# Shaping a nanobody for a bacterial Trp-rich protein

The starting design is a 122-residue nanobody (VHH) with no dependable modelled position on its target, a bacterial Trp-rich protein of the TIGR02450 family. All structures and effects described here come from computation, and none from experiment.

Target sequence: MDYKKIINSKWTAVNVKNREKHFLVVEKIKKNDPHGILVDYLQIEAVLTKNIYQIPMEQIKDKSKWIVGWKRD

Starting nanobody: QVQLQESGGGLVQAGDSLRLSCTTSGSTSSIQINGWFRQAPGEEREFGASINTYGVTNYADSVKGRFTISRDNAKNTVYLQMNSLKAEDTAVYYCAAGTNPYGLNSGGFDYWGQGTQVTVSS

Predicted complex (target, then binder):
Amino acid sequence: MDYKKIINSKWTAVNVKNREKHFLVVEKIKKNDPHGILVDYLQIEAVLTKNIYQIPMEQIKDKSKWIVGWKRD
Amino acid sequence: QVQLQESGGGLVQAGDSLRLSCTTSGSTSSIQINGWFRQAPGEEREFGASINTYGVTNYADSVKGRFTISRDNAKNTVYLQMNSLKAEDTAVYYCAAGTNPYGLNSGGFDYWGQGTQVTVSS
Repeated sequence: MDYKKIINSKWTAVNVKNREKHFLVVEKIKKNDPHGILVDYLQIEAVLTKNIYQIPMEQIKDKSKWIVGWKRD
Repeated sequence: QVQLQESGGGLVQAGDSLRLSCTTSGSTSSIQINGWFRQAPGEEREFGASINTYGVTNYADSVKGRFTISRDNAKNTVYLQMNSLKAEDTAVYYCAAGTNPYGLNSGGFDYWGQGTQVTVSS
């Protein structure tokens, strides 16, 4: 995955919770973590519920948690 | 069960400061995020601020720089310090808690208080 083009990318959660399986990356932001280090975060929107989450960008690269694309089962 | 109780609301003048408190009781060990939302008359409830178990804070653009969220874990209490209040800050303020530390909108929060009124006169 070319992470420079991550906005509008589509993802599938490996472990589905709250019926939230498919997500869209809607924004990438930089924030200081509690130790003052700039960290990239992604704002992701669950397609079904419209709930928005802010996760560290490194989490999306964890293939045990995320699969690229909107995948069926 | 988790119960949340807000306090500290009231009537203030524009430019004043006010501190809201939210005391959490019950089965609090599962809580991973605390937040404050607000709802003006005729509007949908909107996100104000959050603090998660990792210490990461988030603020709505409309309050950034004026509001500060903090948590006292020993007292199971979350605070919202509101400075430089404006008439548009008038709303019912709700504290909220959730089990997902990454939540950003109301659907990411599982428990809600009853609300406390904040009125800012100009």

Residues are numbered sequentially along each chain, without an antibody numbering scheme. Every mutation is in the nanobody, and each variant is built from and compared with the incumbent, the best design so far.

## The CDR2 and CDR3 loops

What comes of Asn58Ile in CDR2 with Tyr102Glu in CDR3, when neither original residue has a known partner?

Prediction: a loss, and the nanobody remains unplaced. A polar amide and an aromatic ring disappear together, but no contacts show which matters.

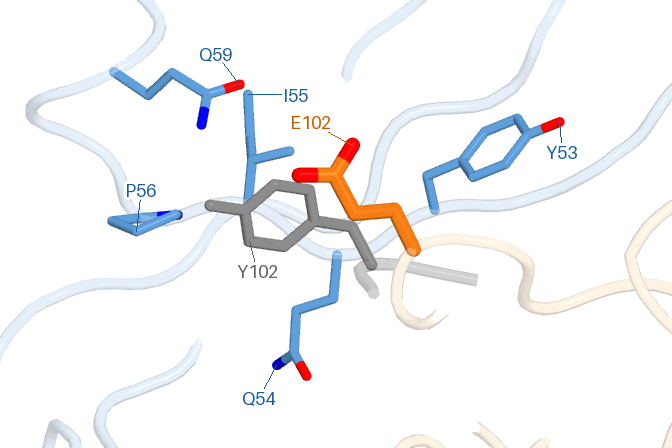
Tyr102Glu near target Tyr53, Gln54, Ile55, Pro56 and Gln59, with the old side chain gray, the new one orange and the target's residues blue. Here and below, any dashes link polar atoms that lie close in one sampled model; the discussion ignores those that don't recur across predictions.

How does Thr53Val fare, at a CDR2 position with no assignable contacts?

Prediction: another loss. Valine keeps threonine's shape without its hydroxyl, but with the binding mode still uncertain, the cause is unclear.

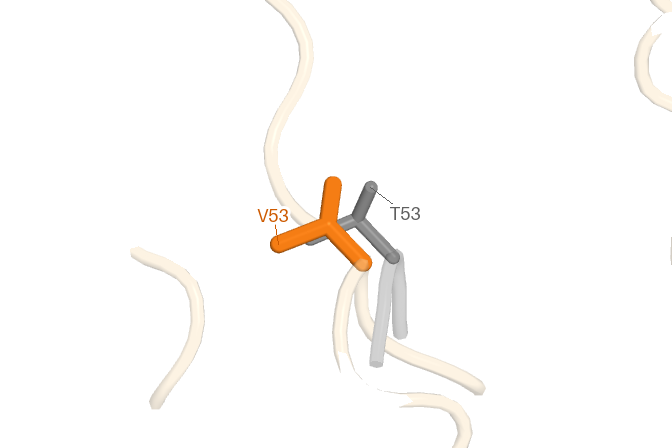
Thr53Val, with no target residue close enough to draw.

What about Tyr102Phe with Gly107Pro, both at CDR3 positions whose partners are unknown?

Prediction: the pair brings a loss, again without a settled pose. Either the missing hydroxyl or proline's constraint on the backbone could be responsible.

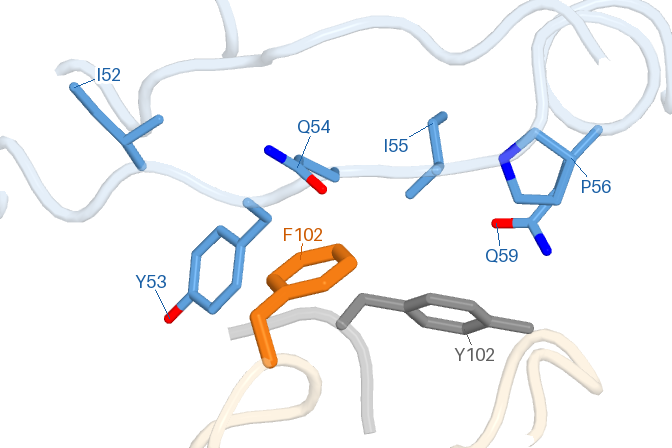
Tyr102Phe beside the target stretch from Ile52 to Pro56, and Gln59.

## CDR1 and the middle of CDR3

What happens when Asn34Met in CDR1 joins Gly103Val in CDR3, neither site having defined contacts?

Prediction: a gain, making this the incumbent. The nanobody now takes a definite position, with Val103 against the target's Tyr53 and Met34 making no consistent contact. Valine offers the ring a nonpolar surface and may stiffen the loop, though Met34 could also help from within the nanobody.

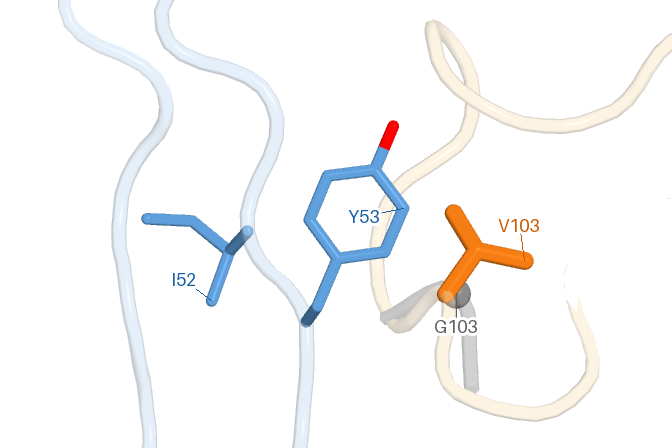
Gly103Val next to target Ile52 and Tyr53.

Does Thr28Ile matter, given that this CDR1 threonine has no lasting contact with the target?

Prediction: a gain, and Ile28 is carried forward with Met34 and Val103. The isoleucine makes no regular contact either, so the interface does not explain the result.

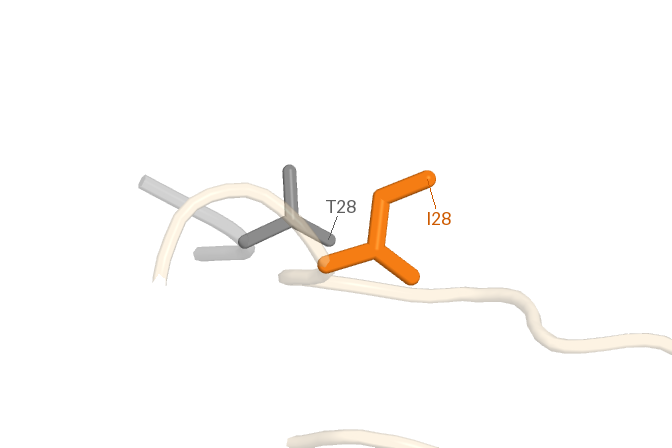
Thr28Ile, with no target residue within drawing range.

## CDR3 along the target strand

How do Val103Trp and Asn105Ile fare together? Val103 rests against the target's Tyr53, while Asn105 lies against its Asn51 and hydrogen-bonds to that residue and to the Ile52 backbone.

Prediction: a large loss, with no reliable pose left. Tryptophan may be too bulky, and isoleucine's side chain cannot form asparagine's hydrogen bonds.

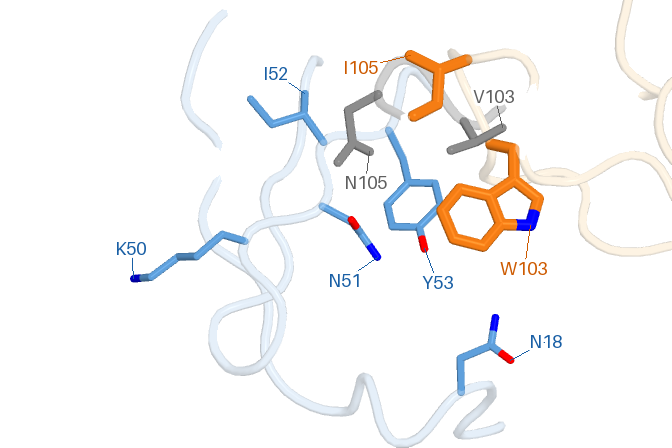
Val103Trp and Asn105Ile with target Asn18, Lys50, Asn51, Ile52 and Tyr53.

What do Asn100Asp and Asn105Lys do? Asn100 touches the target's Tyr53, and Asn105 bonds to its Asn51 and Ile52.

Prediction: the loss is large, and the nanobody can no longer be placed. Aspartate puts a negative charge by an aromatic ring, while lysine is probably too long for the close-range bonds at 105. Either could be at fault.

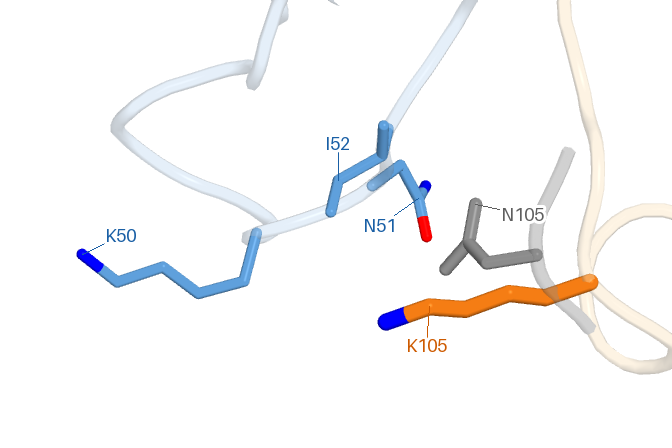
Asn105Lys near target Lys50, Asn51 and Ile52.

What follows from Tyr54Asn in CDR2 with Leu104Ile? The nanobody's Tyr54 only grazes the target's Pro34. Leu104 nestles among target Gln43, Ile52, Tyr53 and Gln54, and shares a backbone hydrogen bond with Ile52.

Prediction: a large loss that leaves the pose uncertain. Isoleucine branches closer to the backbone and may fit less well, or the tyrosine may matter more than its light contact suggests.

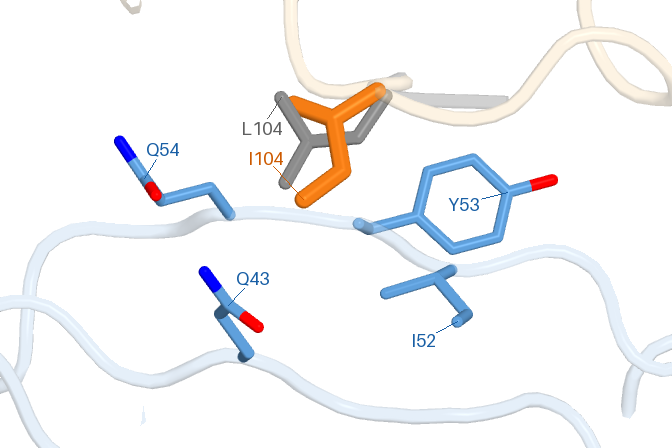
Leu104Ile among target Gln43, Ile52, Tyr53 and Gln54.

What does Asn105Arg do alone, replacing the amide that bonds to target Asn51 and Ile52?

Prediction: this single mutation causes a large loss, and the binding mode dissolves. Arginine can donate hydrogen bonds, but its length probably carries them past these partners. Its positive charge may also sit poorly near the target's Lys50.

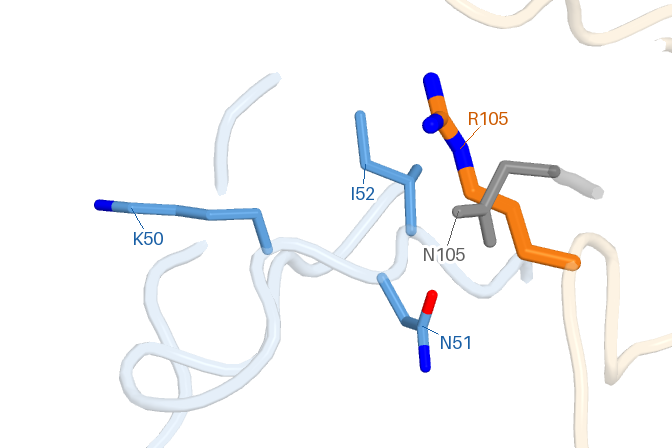
Asn105Arg beside target Lys50, Asn51 and Ile52.

And Val103Tyr with Asn105Val, changing both the contact with target Tyr53 and the bonds to Asn51 and Ile52?

Prediction: again a large loss, with no trustworthy placement. Valine is compact but has no polar group, so small size may not be enough at 105. The added ring at 103 is an equally possible cause.

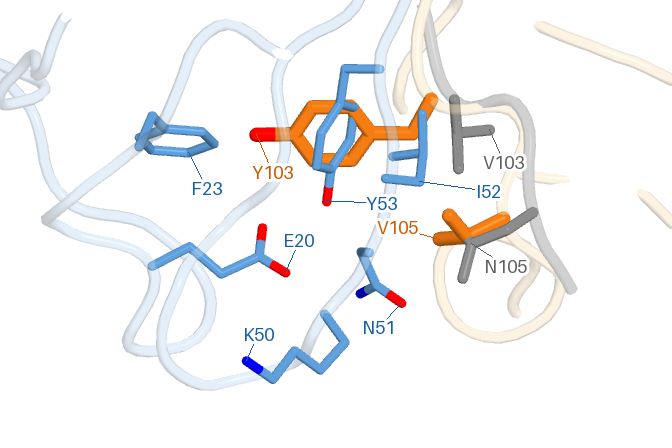
Val103Tyr and Asn105Val laid onto the incumbent's pose, near target Glu20, Phe23 and Lys50 to Tyr53.

How does Leu104Ile fare alongside Val56Met in CDR2? Val56 sits against the target's Pro34, and Leu104 against its Gln43, Ile52, Tyr53 and Gln54.

Prediction: a loss, though the pose survives. Met56 reaches target Tyr41 as well as Pro34, while Ile104 gives up Tyr53 but keeps the other contacts and the backbone bond. Either side chain may fit less comfortably. Since Ile104 can support a pose here, Tyr54Asn probably contributed to the earlier collapse.

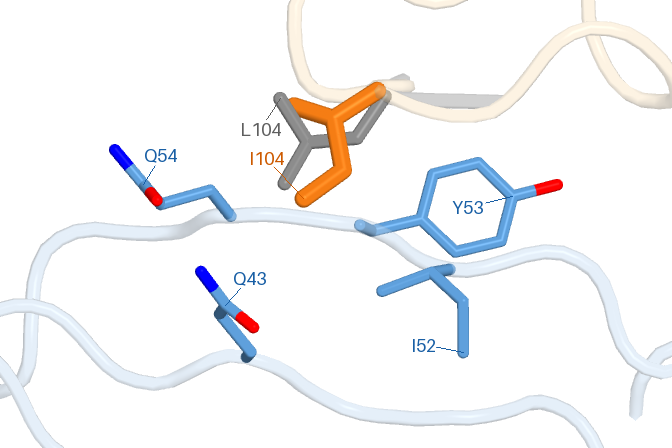
Leu104Ile with target Gln43, Ile52, Tyr53 and Gln54 around it.

What is the effect of Asn105Thr with Ser106Glu? Asn105 bonds to target Asn51 and Ile52, whereas Ser106 has no regular partner.

Prediction: a gain, and both mutations enter the incumbent. Thr105 keeps both hydrogen bonds and now leans on Ile52 instead of Asn51. A short side chain with both a hydroxyl and a methyl seems to suit this partly polar spot. Glu106 makes no consistent contact, but an indirect contribution cannot be excluded.

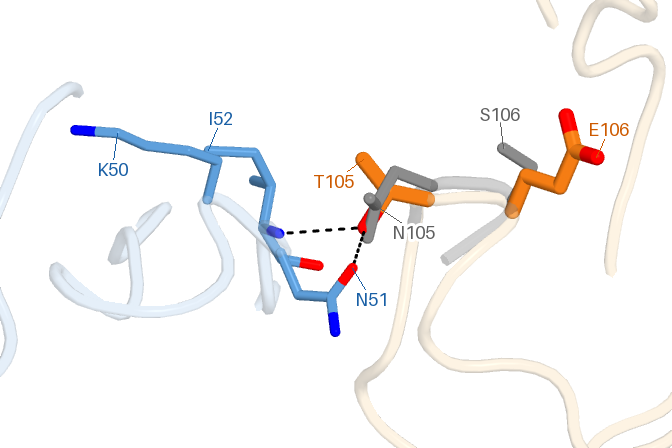
Asn105Thr and Ser106Glu near target Lys50, Asn51 and Ile52.

What comes of Val103Ile with Leu104Ser? Val103 touches the target's Tyr53, and Leu104 now lies against its Gln43, Ile52 and Gln54, still bonded to the Ile52 backbone.

Prediction: a large loss, and the pose goes with it. Serine probably leaves leucine's space unfilled and unsettles the backbone pairing, although the extra carbon at 103 may also interfere.

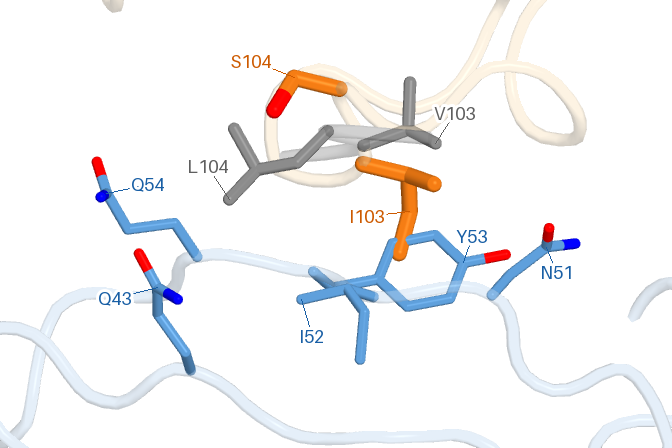
Val103Ile and Leu104Ser laid onto the incumbent's pose, with target Gln43 and Asn51 to Gln54.

How do Asn100Lys and Thr105Ser fare? Asn100 meets the target's Tyr53, while Thr105 bonds to its Asn51 and Ile52 and rests against the latter.

Prediction: the two produce a large loss, with no credible pose. Serine keeps the hydroxyl but lacks the methyl that may hold it in position, and lysine adds length and charge beside Tyr53. Their effects cannot be separated.

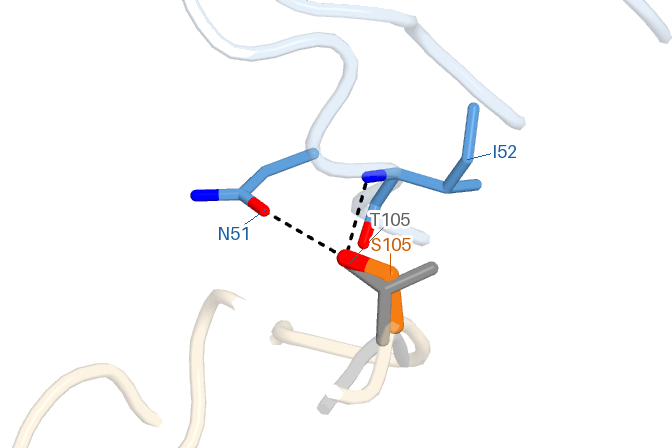
Thr105Ser next to target Asn51 and Ile52.

## The CDR2 and CDR3 sides of the interface

What happens with Val56Ile and Thr105Asn? Val56 contacts the target's Pro34, and Thr105 holds its Asn51 and Ile52.

Prediction: a large loss, although the nanobody stays docked. Asn105 makes both hydrogen bonds, but Ile56 leaves Pro34 and only brushes target Lys31, Tyr41 and Gln54. Elsewhere, the nanobody's Tyr102 loses its hydrogen bond to target Gln59. The larger residue at 56 may shift the fit, and giving up Thr105 may add to the cost.

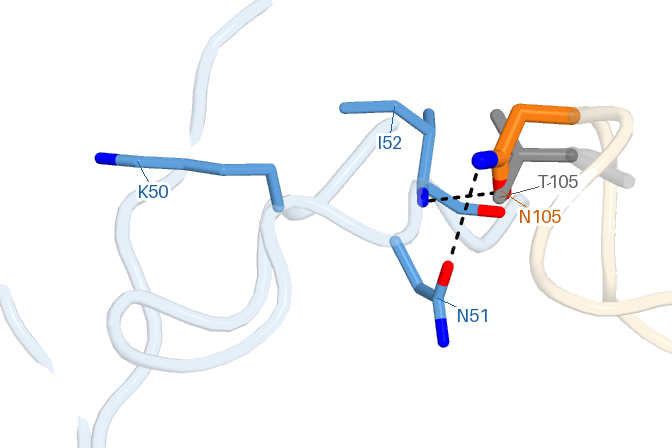
Thr105Asn beside target Lys50, Asn51 and Ile52.

What about Asn58Asp in CDR2 with Gly108Met in CDR3? Asn58 hydrogen-bonds to target Lys31 and Gln54, and Gly108 just skims target Asn51.

Prediction: a large loss, leaving no dependable placement. Aspartate might attract Lys31, but it cannot donate a hydrogen bond as asparagine does. Methionine may also crowd Asn51 or restrict a loop that needs glycine's flexibility.

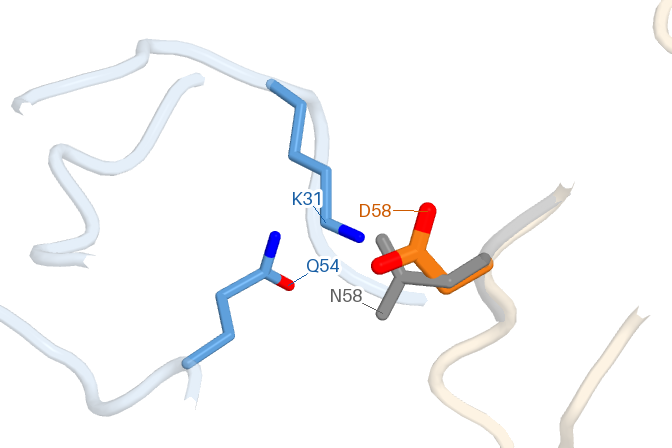
Asn58Asp laid onto the incumbent's pose, near target Lys31 and Gln54.

## The whole interface

The best design carries Thr28Ile, Asn34Met, Gly103Val, Asn105Thr and Ser106Glu. It represents a large predicted gain over the start, and its interface is modelled with confidence.

Final nanobody: QVQLQESGGGLVQAGDSLRLSCTTSGSISSIQIMGWFRQAPGEEREFGASINTYGVTNYADSVKGRFTISRDNAKNTVYLQMNSLKAEDTAVYYCAAGTNPYVLTEGGFDYWGQGTQVTVSS

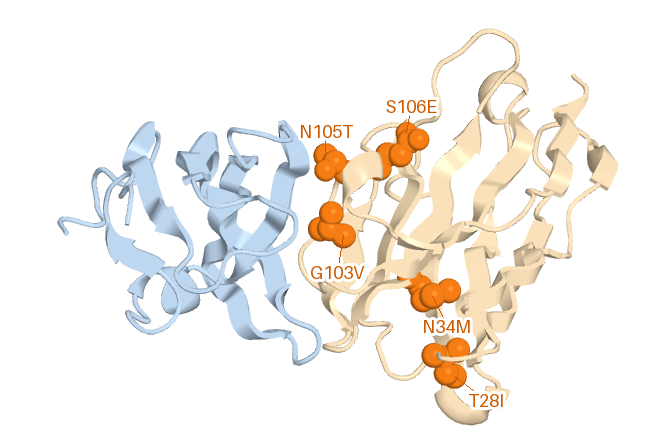
The final complex, with the target pale blue, the nanobody pale orange and side chains that differ from the start as orange spheres.

The predictions favor a CDR3 that runs along the target strand from Asn51 to Pro56, with backbone hydrogen bonds from nanobody Tyr102 to target Gln54 and from Leu104 to Ile52. Tyr102 also spreads against target Tyr53 through Pro56 and bonds to Gln59 in a helix, a role suited to an aromatic ring with a hydroxyl.

The target's Tyr53 is met by compact, uncharged side chains, Asn100 and Val103. Position 104 appears to want leucine's nonpolar bulk against target Gln43, Ile52 and Gln54. Position 105 favors a short polar residue that bonds to Asn51 and the Ile52 backbone, with threonine in the best design and asparagine also workable.

In CDR2, the predictions favor a small nonpolar Val56 against target Pro34, the Thr57 backbone bonded to Lys31, and the Asn58 amide bonded to Lys31 and Gln54.

The clearest thing to avoid is arginine at 105. Lysine or purely nonpolar residues there, aromatics at 103, charges at 100, serine at 104, larger residues at 56 and replacements for Asn58 also accompany predicted losses, but only in paired mutations, so those warnings are less certain.